Designing a minibinder against a DUF4019 domain-containing protein

The target is a DUF4019 domain-containing protein from Pseudomonadota.

Target sequence: MTKRLFAILLLLLVTHAVHADDSEILQKVESSARSWLEFVDRGQYQESWENSSPLLRTKIPEAVWIKSLTTLRSSRGAINTRFIATAGATKSLSGFPDGDYVVLQFYTTFTGKGLILETVTLVKAADESWQVCDYVIK

Starting binder sequence: EEEEEMEEMMKMQIKQLKASGSPMAEELAPLIEEFYEEFKENGEISEDFEEFMRQLARYQFLESRQ

Here is the predicted structure of the unmutated complex.
């Protein structure tokens, strides 16, 4: 059992060595998502809106955004751990113009009890930065 | 309950893996199920589970970039 899991991990590591450029893109996108999520974790919901993609800011007014995040996050308490579960790239995303998107999903636990799946969608901006354009909790 | 939420997330992850057309879907799905059962027994998310999921996410990202 453990040996089989290690063999699978080794195969994934070999895949990483062949695709180093894409791994660096994913690392950059995840870092951008995690930096942005710090605003959300601290209850700085206005700051999370201000530091999001224009696609998000055009779609969702700041006041609506703050109210929504307050409802979704204010009662959950402190983050315990957050680790990446899925990642995928797409050029076409429903409800958004065509572009370079990465959809990340995180398993996130909270102090005491609480586990959620956070879906963070990022779009590539003209300056090559990755900006959050959507955030959904299940 | 947290176990029901985790099971739902596991099923969604397996569904997404199969829908992506990944050639490793049939090998990876049972491994995901094994980690879920480990979480059910121990009540914790292990470092091995986190590392497995990170590598799986990297694999899925590479496949999506084709």
């Amino acid at each position: 059992m453990t040996k089989r899991l290690f063999a699978i991990l080794l195969l994934l590591l070999v895949t990483h060595a062949v695709h180093a450029d894409d791994s660096e893109i994913l690392q950059k996108v995840e870092s951008s998502a995690r930096s942005w999520l710090e605003f959300v974790d601290r209850g700085q919901y206005q700051e999370s809106w201000e530091n999001s993609s224009p696609l998000l800011r055009t779609k969702i007014p700041e006041a609506v955004w703050i109210k929504s995040l307050t409802t979704l996050r204010s009662s959950r308490g402190a983050i315990n751990t957050r680790f990446i579960a899925t990642a995928g790239a797409t050029k076409s995303l429903s409800g958004f113009p065509d572009g370079d998107y990465v959809v990340l999903q995180f398993y996130t636990t909270f102090t005491g009890k609480g586990l959620i799946l956070e879906t963070v969608t990022l779009v590539k901006a003209a300056d090559e930065s990755w900006q959050v354009c959507d955030y959904v909790i299940k | 309950e947290e176990e029901e939420e985790m099971e739902e997330m596991m099923k969604m992850q397996i569904k997404q893996l199969k829908a992506s057309g990944s050639p490793m879907a049939e090998e990876l799905a049972p491994l995901i199920e094994e980690f879920y059962e480990e979480f059910k027994e121990n009540g914790e998310i292990s470092e091995d589970f986190e590392e497995f999921m990170r590598q799986l996410a990297r694999y899925q990202f590479l496949e999506s970039r084709q």

Every structure described here is modelled, and every gain, loss or lack of change in binding is computed rather than measured.

The first mutant is M9Y+M12Y+A57N. In the binder's first helix, Met9 rests on the target's Tyr107 and Leu117, while Met12 has no steady partner. Ala57, in the third helix, lies against target Ile84 and Thr86. Computed binding goes down sharply, and the starting sequence remains the working design. The mutant cannot be placed reliably on the target. All three side chains grow, so crowding is plausible, but no single replacement can be blamed.

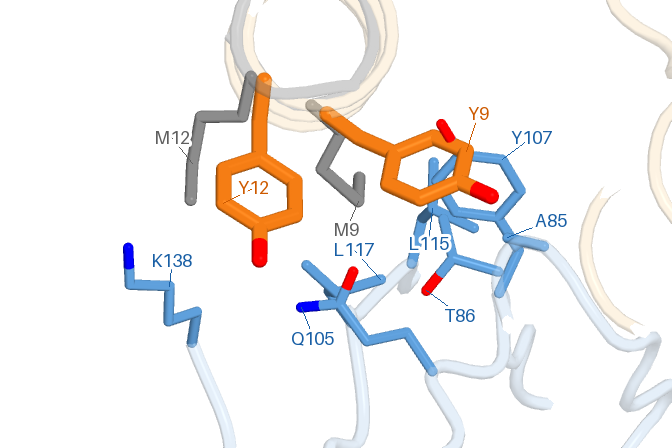
M9Y and M12Y overlaid on the working design's pose near target Tyr107 and Leu117, with old side chains gray, new ones orange and target residues blue. In every panel, a dashed line is a polar contact in that particular model; the description keeps to bonds found in a majority of the models.

In E2D+M9R+Y59D, binder Met9 is replaced along with Glu2, which hydrogen-bonds to the backbone of target Gly114, and Tyr59, which grazes target Thr15. The combination is predicted to be deleterious and is dropped. Asp2 only brushes target Lys113, and Asp59 finds no partner. Arg9 keeps Tyr107 and bonds to the backbone of target Lys138, but leaves Leu117. Giving up that hydrophobic contact may be part of the cost.

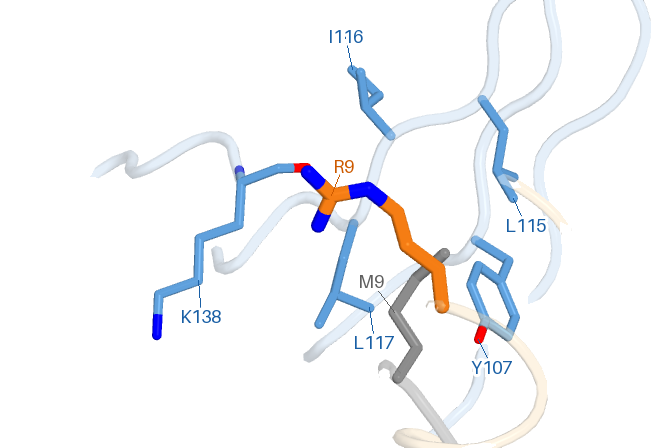
M9R beside target Tyr107, Leu117 and Lys138.

R58M+L62H+R65E alters the end of the binder's third helix. Arg58 touches target Leu26, Leu62 touches target His19 and Asp22, and Arg65 forms a salt bridge with Asp22. Computed binding hardly moves, and the working design stands. Met58 covers target Ser23 and Leu26, and His62 hydrogen-bonds to Asp22, while Glu65 puts a like charge beside it. Either gains offset losses or the salt bridge matters little.

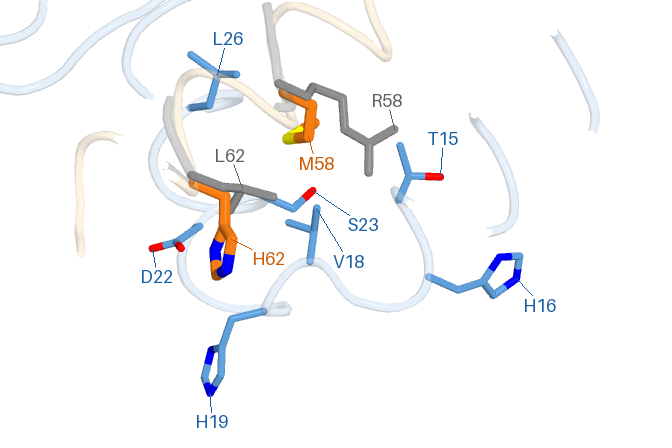
R58M and L62H near target Asp22, Ser23 and Leu26.

F52W+A57G+L62P replaces binder Phe52, which lightly touches target Ile8, together with Ala57 on the target's Ile84 and Thr86 and Leu62 on its His19 and Asp22. This mutant is far inferior by the score and is discarded. No dependable bound structure emerges. Glycine favors flexibility and proline cannot donate a backbone hydrogen bond, so together they may destabilize the third helix.

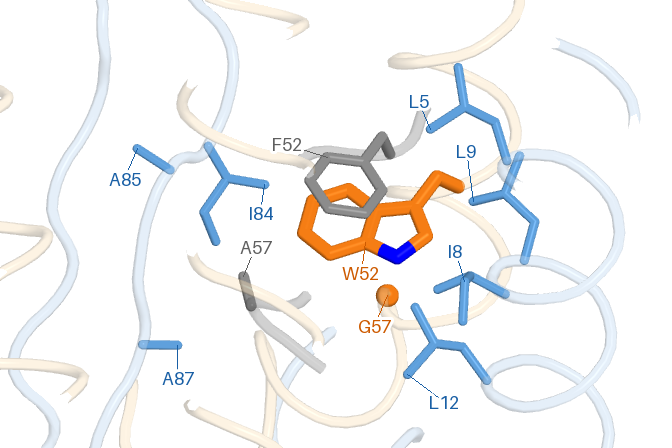
F52W and A57G overlaid on the working design's pose near target Ile8, Ile84 and Ala85.

M9F+A57G changes the binder's methionine on target Tyr107 and Leu117 and its alanine on target Ile84 and Thr86. Computed binding goes down, so neither replacement is kept. Phe9 holds Leu117 and reaches target Lys138, but loses Tyr107. Gly57 makes only glancing contact, and nearby binder Arg54 loses its salt bridge to target Glu30. Looser packing at either site could account for the decline.

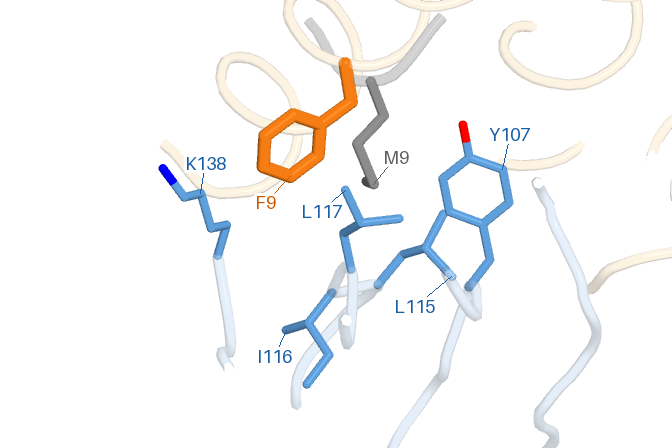
M9F among target Tyr107, Leu117 and Lys138.

E51Q+Y59F removes the charge from binder Glu51, which has no steady target contact, and the hydroxyl from Tyr59, which skims target Thr15. The pair is predicted to be neutral and is not adopted. Gln51 remains free, and Phe59 settles against target Val14. Neither the charge nor the hydroxyl appears important.

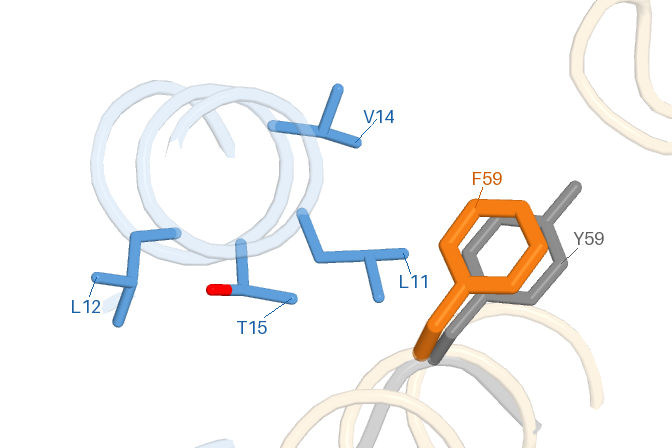
Y59F near target Val14 and Thr15.

L28K+E34I+Q55I involves two residues of the binder's second helix: Leu28, without a steady partner, and Glu34, at the fringe of target Arg4. Gln55, in the third helix, leans on target Leu12. The set is predicted to be very harmful and is rejected. None of the new side chains holds the target steadily. So small a loss of contact scarcely explains the drop, though Lys28 might disturb the binder's own packing.

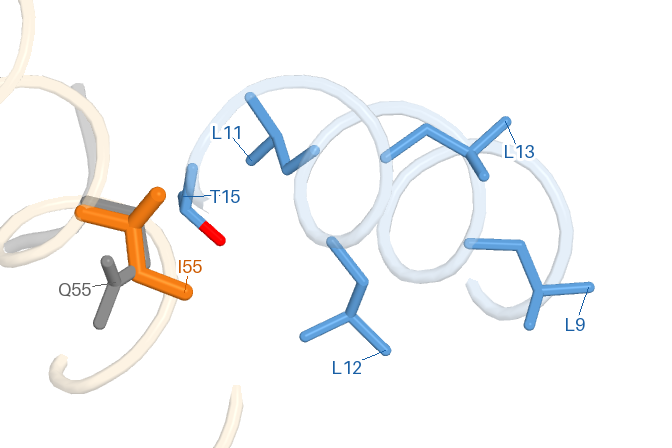
Q55I near target Leu12 and Thr15.

E2D+Q16E+F61L changes binder Glu2, at target Gly114, the unengaged Gln16, and Phe61. That ring sits among target Asp22, Ile25, Leu26, Ala87, Gly88, Ala89 and Val102, and its backbone hydrogen-bonds to that of Ala87. By the score the mutant is level with the working design, which stays. Asp2 bonds to the backbone of target Leu115, and Glu16 is free. Leu61 keeps the backbone bond and every neighbor but Asp22, suggesting that this largely nonpolar pocket does not strictly require a ring.

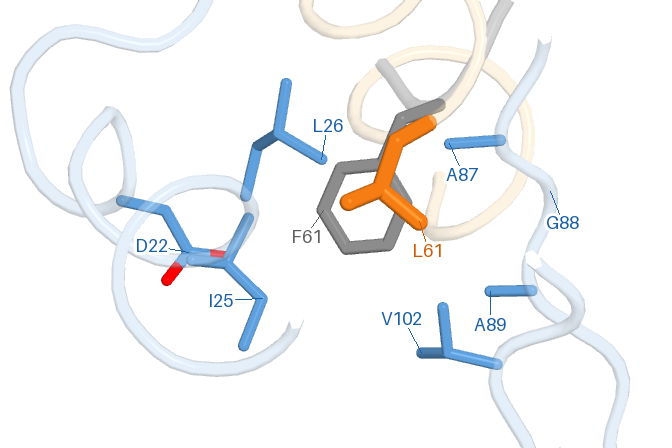
F61L among target Ile25, Leu26, Ala87 and Val102.

A57I+F61Q+R65Y replaces the binder's Ala57 against target Ile84 and Thr86, Phe61 in its pocket, and Arg65, the partner of target Asp22. Computed binding falls steeply, and the mutant is set aside. Its position on the target is uncertain. A branched side chain may not fit at 57, and a polar amide would be a poor match for the pocket, but these effects cannot be separated.

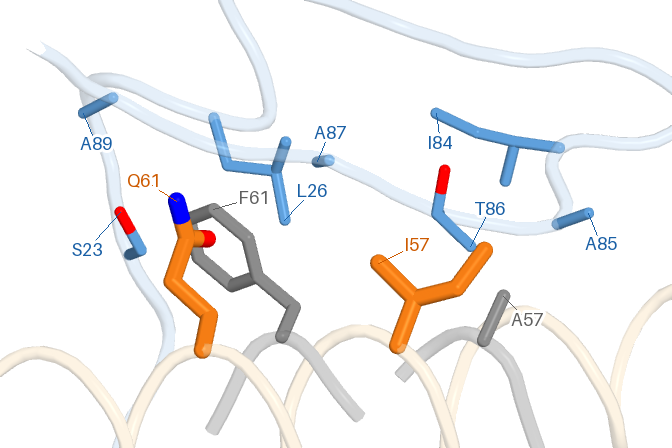
F61Q and A57I with target Leu26, Ile84, Thr86 and Ala87.

F35V+R65I shrinks binder Phe35, which has no steady contact with the target, and replaces Arg65, which touches target Ala89 as well as pairing with Asp22. The change is predicted to be harmless, though without a gain to carry forward. Val35 is unengaged, and Ile65 touches Asp22 with no salt bridge. The ion pair therefore seems dispensable.

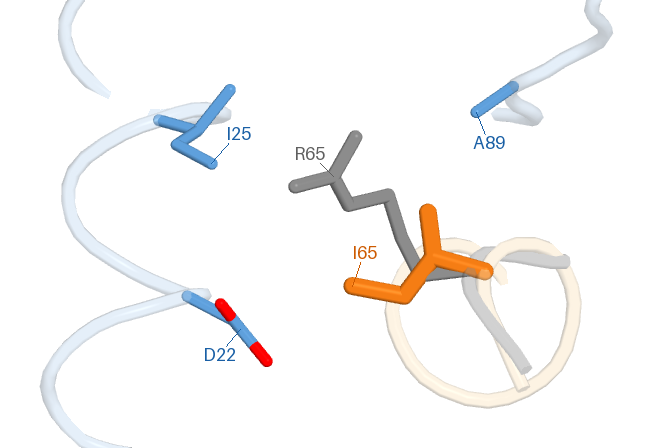
R65I near target Asp22 and Ala89.

E5D+R65L shortens binder Glu5, which just reaches target Leu115, and again replaces the arginine paired with target Asp22. Computed binding is essentially unchanged, as is the working design. Asp5 has no steady contact, while Leu65 lies on Asp22 and Ala89. An ion pair near a helix end may add little because water competes for both charges.

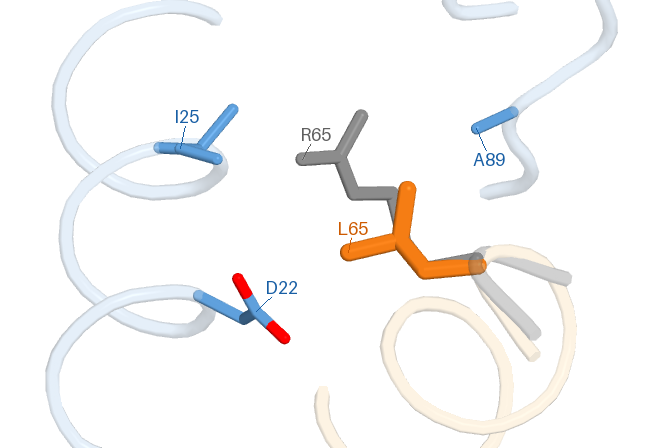
R65L beside target Asp22 and Ala89.

M6L+R58L puts leucine in place of binder Met6, which touches target Tyr107 and Leu115, and Arg58, which touches target Leu26. The prediction is neutral, and the pair is not retained. Leu6 keeps only Leu115, but binder Tyr36 now engages Tyr107, and Leu58 spreads over target Thr15, Ser23 and Leu26. These additions may compensate for the loss.

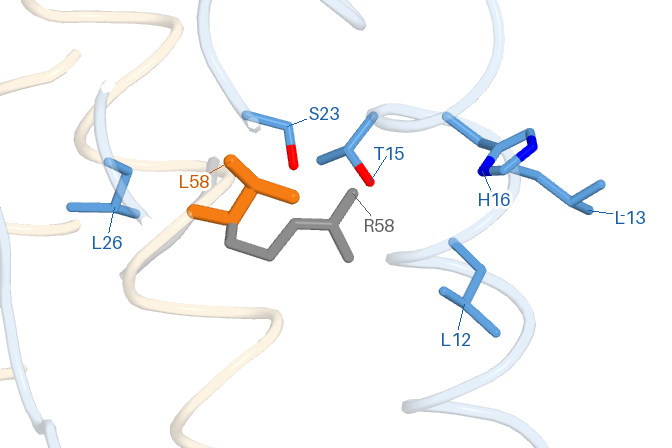
R58L near target Thr15, Ser23 and Leu26.

M9H+M24E replaces binder Met9, on target Tyr107 and Leu117, and Met24, a second-helix residue with no steady partner. Computed binding goes up markedly, and this mutant becomes the working design. His9 preserves both contacts, unlike arginine or phenylalanine, and adds a hydrogen bond to target Gln105. Binder Met6 gains target Ile116 and Leu117, and Glu2 forms a salt bridge with target Arg76. A compact ring that both packs and hydrogen-bonds probably seats the first helix better. Glu24 makes no steady contact here, but an indirect contribution cannot be excluded.

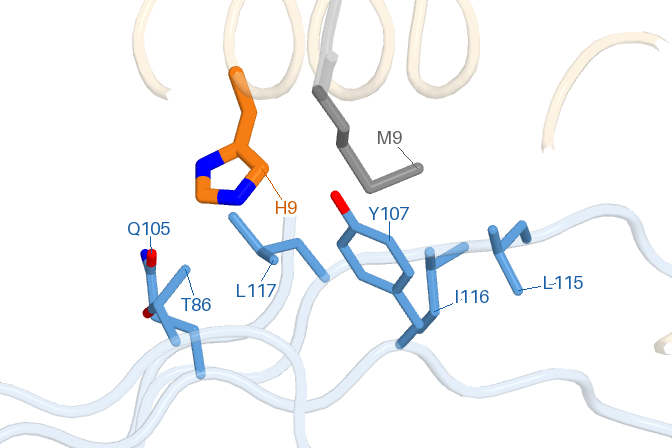
M9H among target Gln105, Tyr107 and Leu117.

On this background, E7M+F61L+L62A changes binder Glu7, which is unengaged, Phe61 in its pocket, and Leu62, now touching target Thr15, His19 and Asp22. The mutant is predicted to be strongly deleterious and is abandoned. The binder shifts, and its Met6 loses target Ile116 and Leu117. Met7 has no partner, Leu61 loses Asp22 and Ile25, and Ala62 retains only Asp22. Since F61L was tolerated earlier, the trouble may lie in shrinking two neighbors at once, or in the changed background.

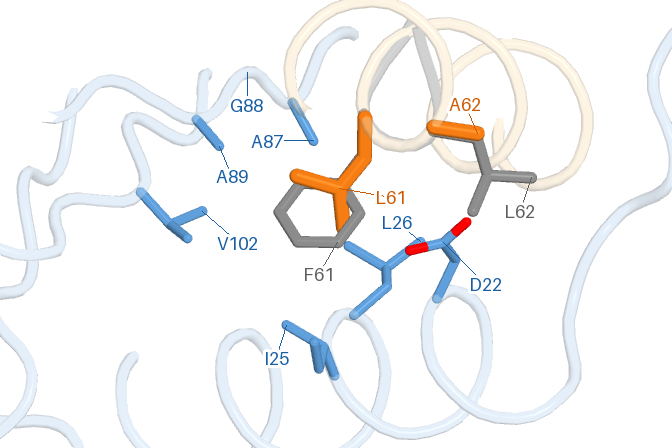
F61L and L62A near target Asp22, Ile25, Leu26 and Val102.

E50Q+R58L neutralizes binder Glu50, which lies on target Phe83, and Arg58, which now touches target Thr15 and Leu26 and hydrogen-bonds to Ser23. Computed binding holds about steady, and the working design is left alone. Gln50 stays on Phe83, and Leu58 touches the same target residues as the arginine, without the hydrogen bond. Both positions seem to contribute through packing more than charge.

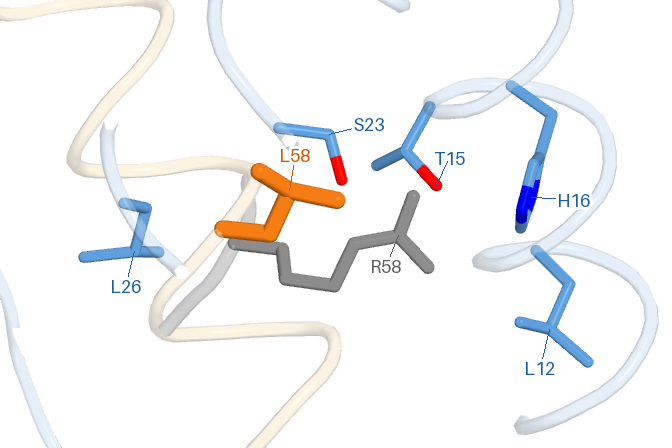
R58L against target Thr15, Ser23 and Leu26.

E50Q+A57G pairs the same replacement at target Phe83 with removal of binder Ala57's methyl group from target Ile84 and Thr86. The result is much inferior by the score and is not kept. Gln50 still meets Phe83, but Gly57 only grazes Ile84 and Ala87. The binder's Glu2 loses its salt bridge to target Arg76, and its Met6 loses Ile116 and Leu117. Because E50Q was tolerated in the preceding mutant, glycine is the likely cause, through poorer packing or a less stable helix.

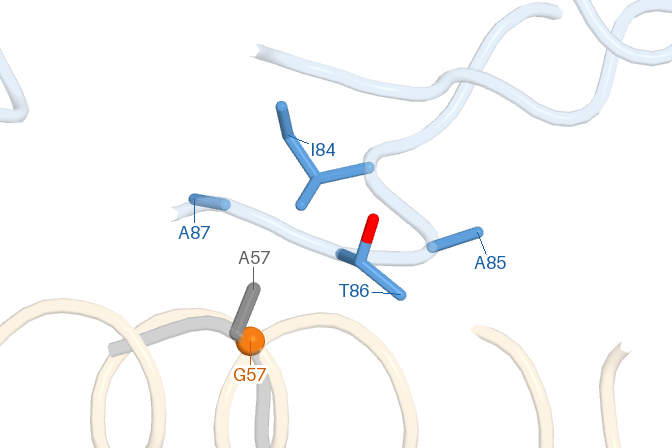
A57G beside target Ile84, Thr86 and Ala87.

M6L+R58L is now applied to the His9 design, where binder Met6 spans target Tyr107, Leu115, Ile116 and Leu117, and Arg58 meets target Thr15, Ser23 and Leu26. The pair is predicted to be highly harmful and is dropped. Leu6 keeps only Tyr107 and Leu115, and Leu58 only Ser23 and Leu26. R58L was tolerated alongside E50Q, which points to M6L. The long, flexible methionine apparently now fills space that branched leucine cannot, so a once neutral change becomes costly.

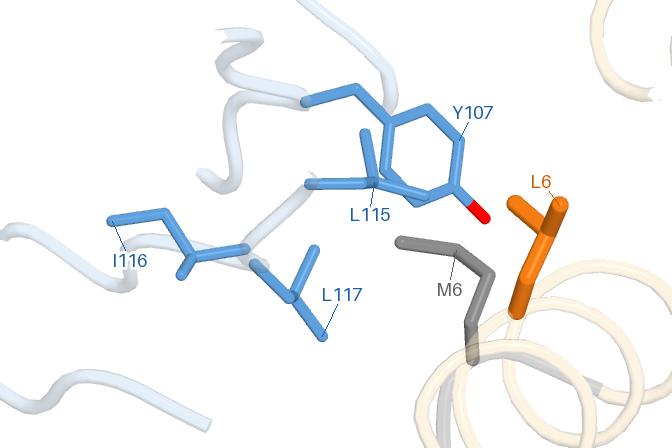
M6L among target Tyr107, Leu115, Ile116 and Leu117.

E2D+E50Q+L56I makes three conservative replacements. Binder Glu2 pairs with target Arg76 and touches Ile116, Glu50 lies on target Phe83, and Leu56 brushes target Leu11. The combination is predicted to be beneficial and becomes the working design. Asp2 and Gln50 keep their predecessors' contacts, Ile56 lightly touches target Leu12 and Ala85, and binder Ala57 gains Ala85. The third helix may sit more snugly, but the contacts change too little to credit any one replacement.

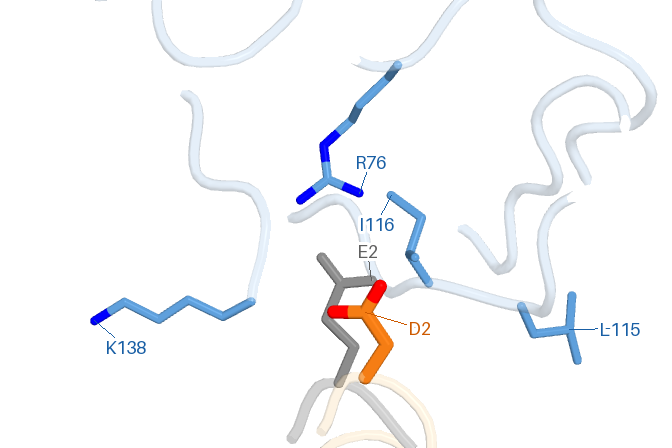
E2D beside target Arg76 and Ile116.

This last mutant, carrying E2D+M9H+M24E+E50Q+L56I, is the best overall. It is far superior to the starting design by the score, and its interface is predicted with confidence. In its model, binder His9 hydrogen-bonds to target Tyr107 rather than Gln105, and Glu24 lies against target Leu11 and Leu12.

Final binder sequence: EDEEEMEEHMKMQIKQLKASGSPEAEELAPLIEEFYEEFKENGEISEDFQEFMRQIARYQFLESRQ

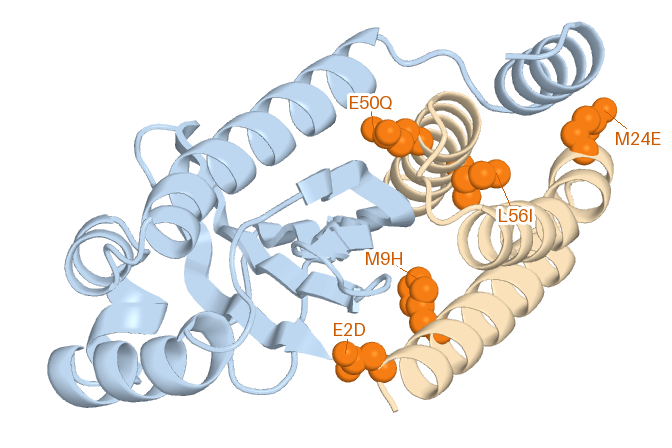
The final complex, with the target pale blue, the binder pale orange and side chains that differ from the start as orange spheres.

The predictions favor a binder that packs closely along the target's strands. Around target Tyr107 and Leu115 to Leu117, they favor flexible methionine at binder position 6 and histidine, compact and able to hydrogen-bond, at 9, with an acidic residue at 2 facing target Arg76. Against target Ile84 to Thr86, they favor alanine at 57, since every mutant with a smaller or larger residue there fared worse. The pocket lined by target Ile25, Leu26 and Val102 suits a large hydrophobic residue at 61, preferably phenylalanine with leucine beside it at 62. Binder positions 50, 58, 59 and 65 are more forgiving. The models argue against glycine or proline in the third helix, arginine or a bulky aromatic at 9, leucine at 6 once His9 is present, and shrinking 61 and 62 together, although most of these warnings rest on mutants with several replacements.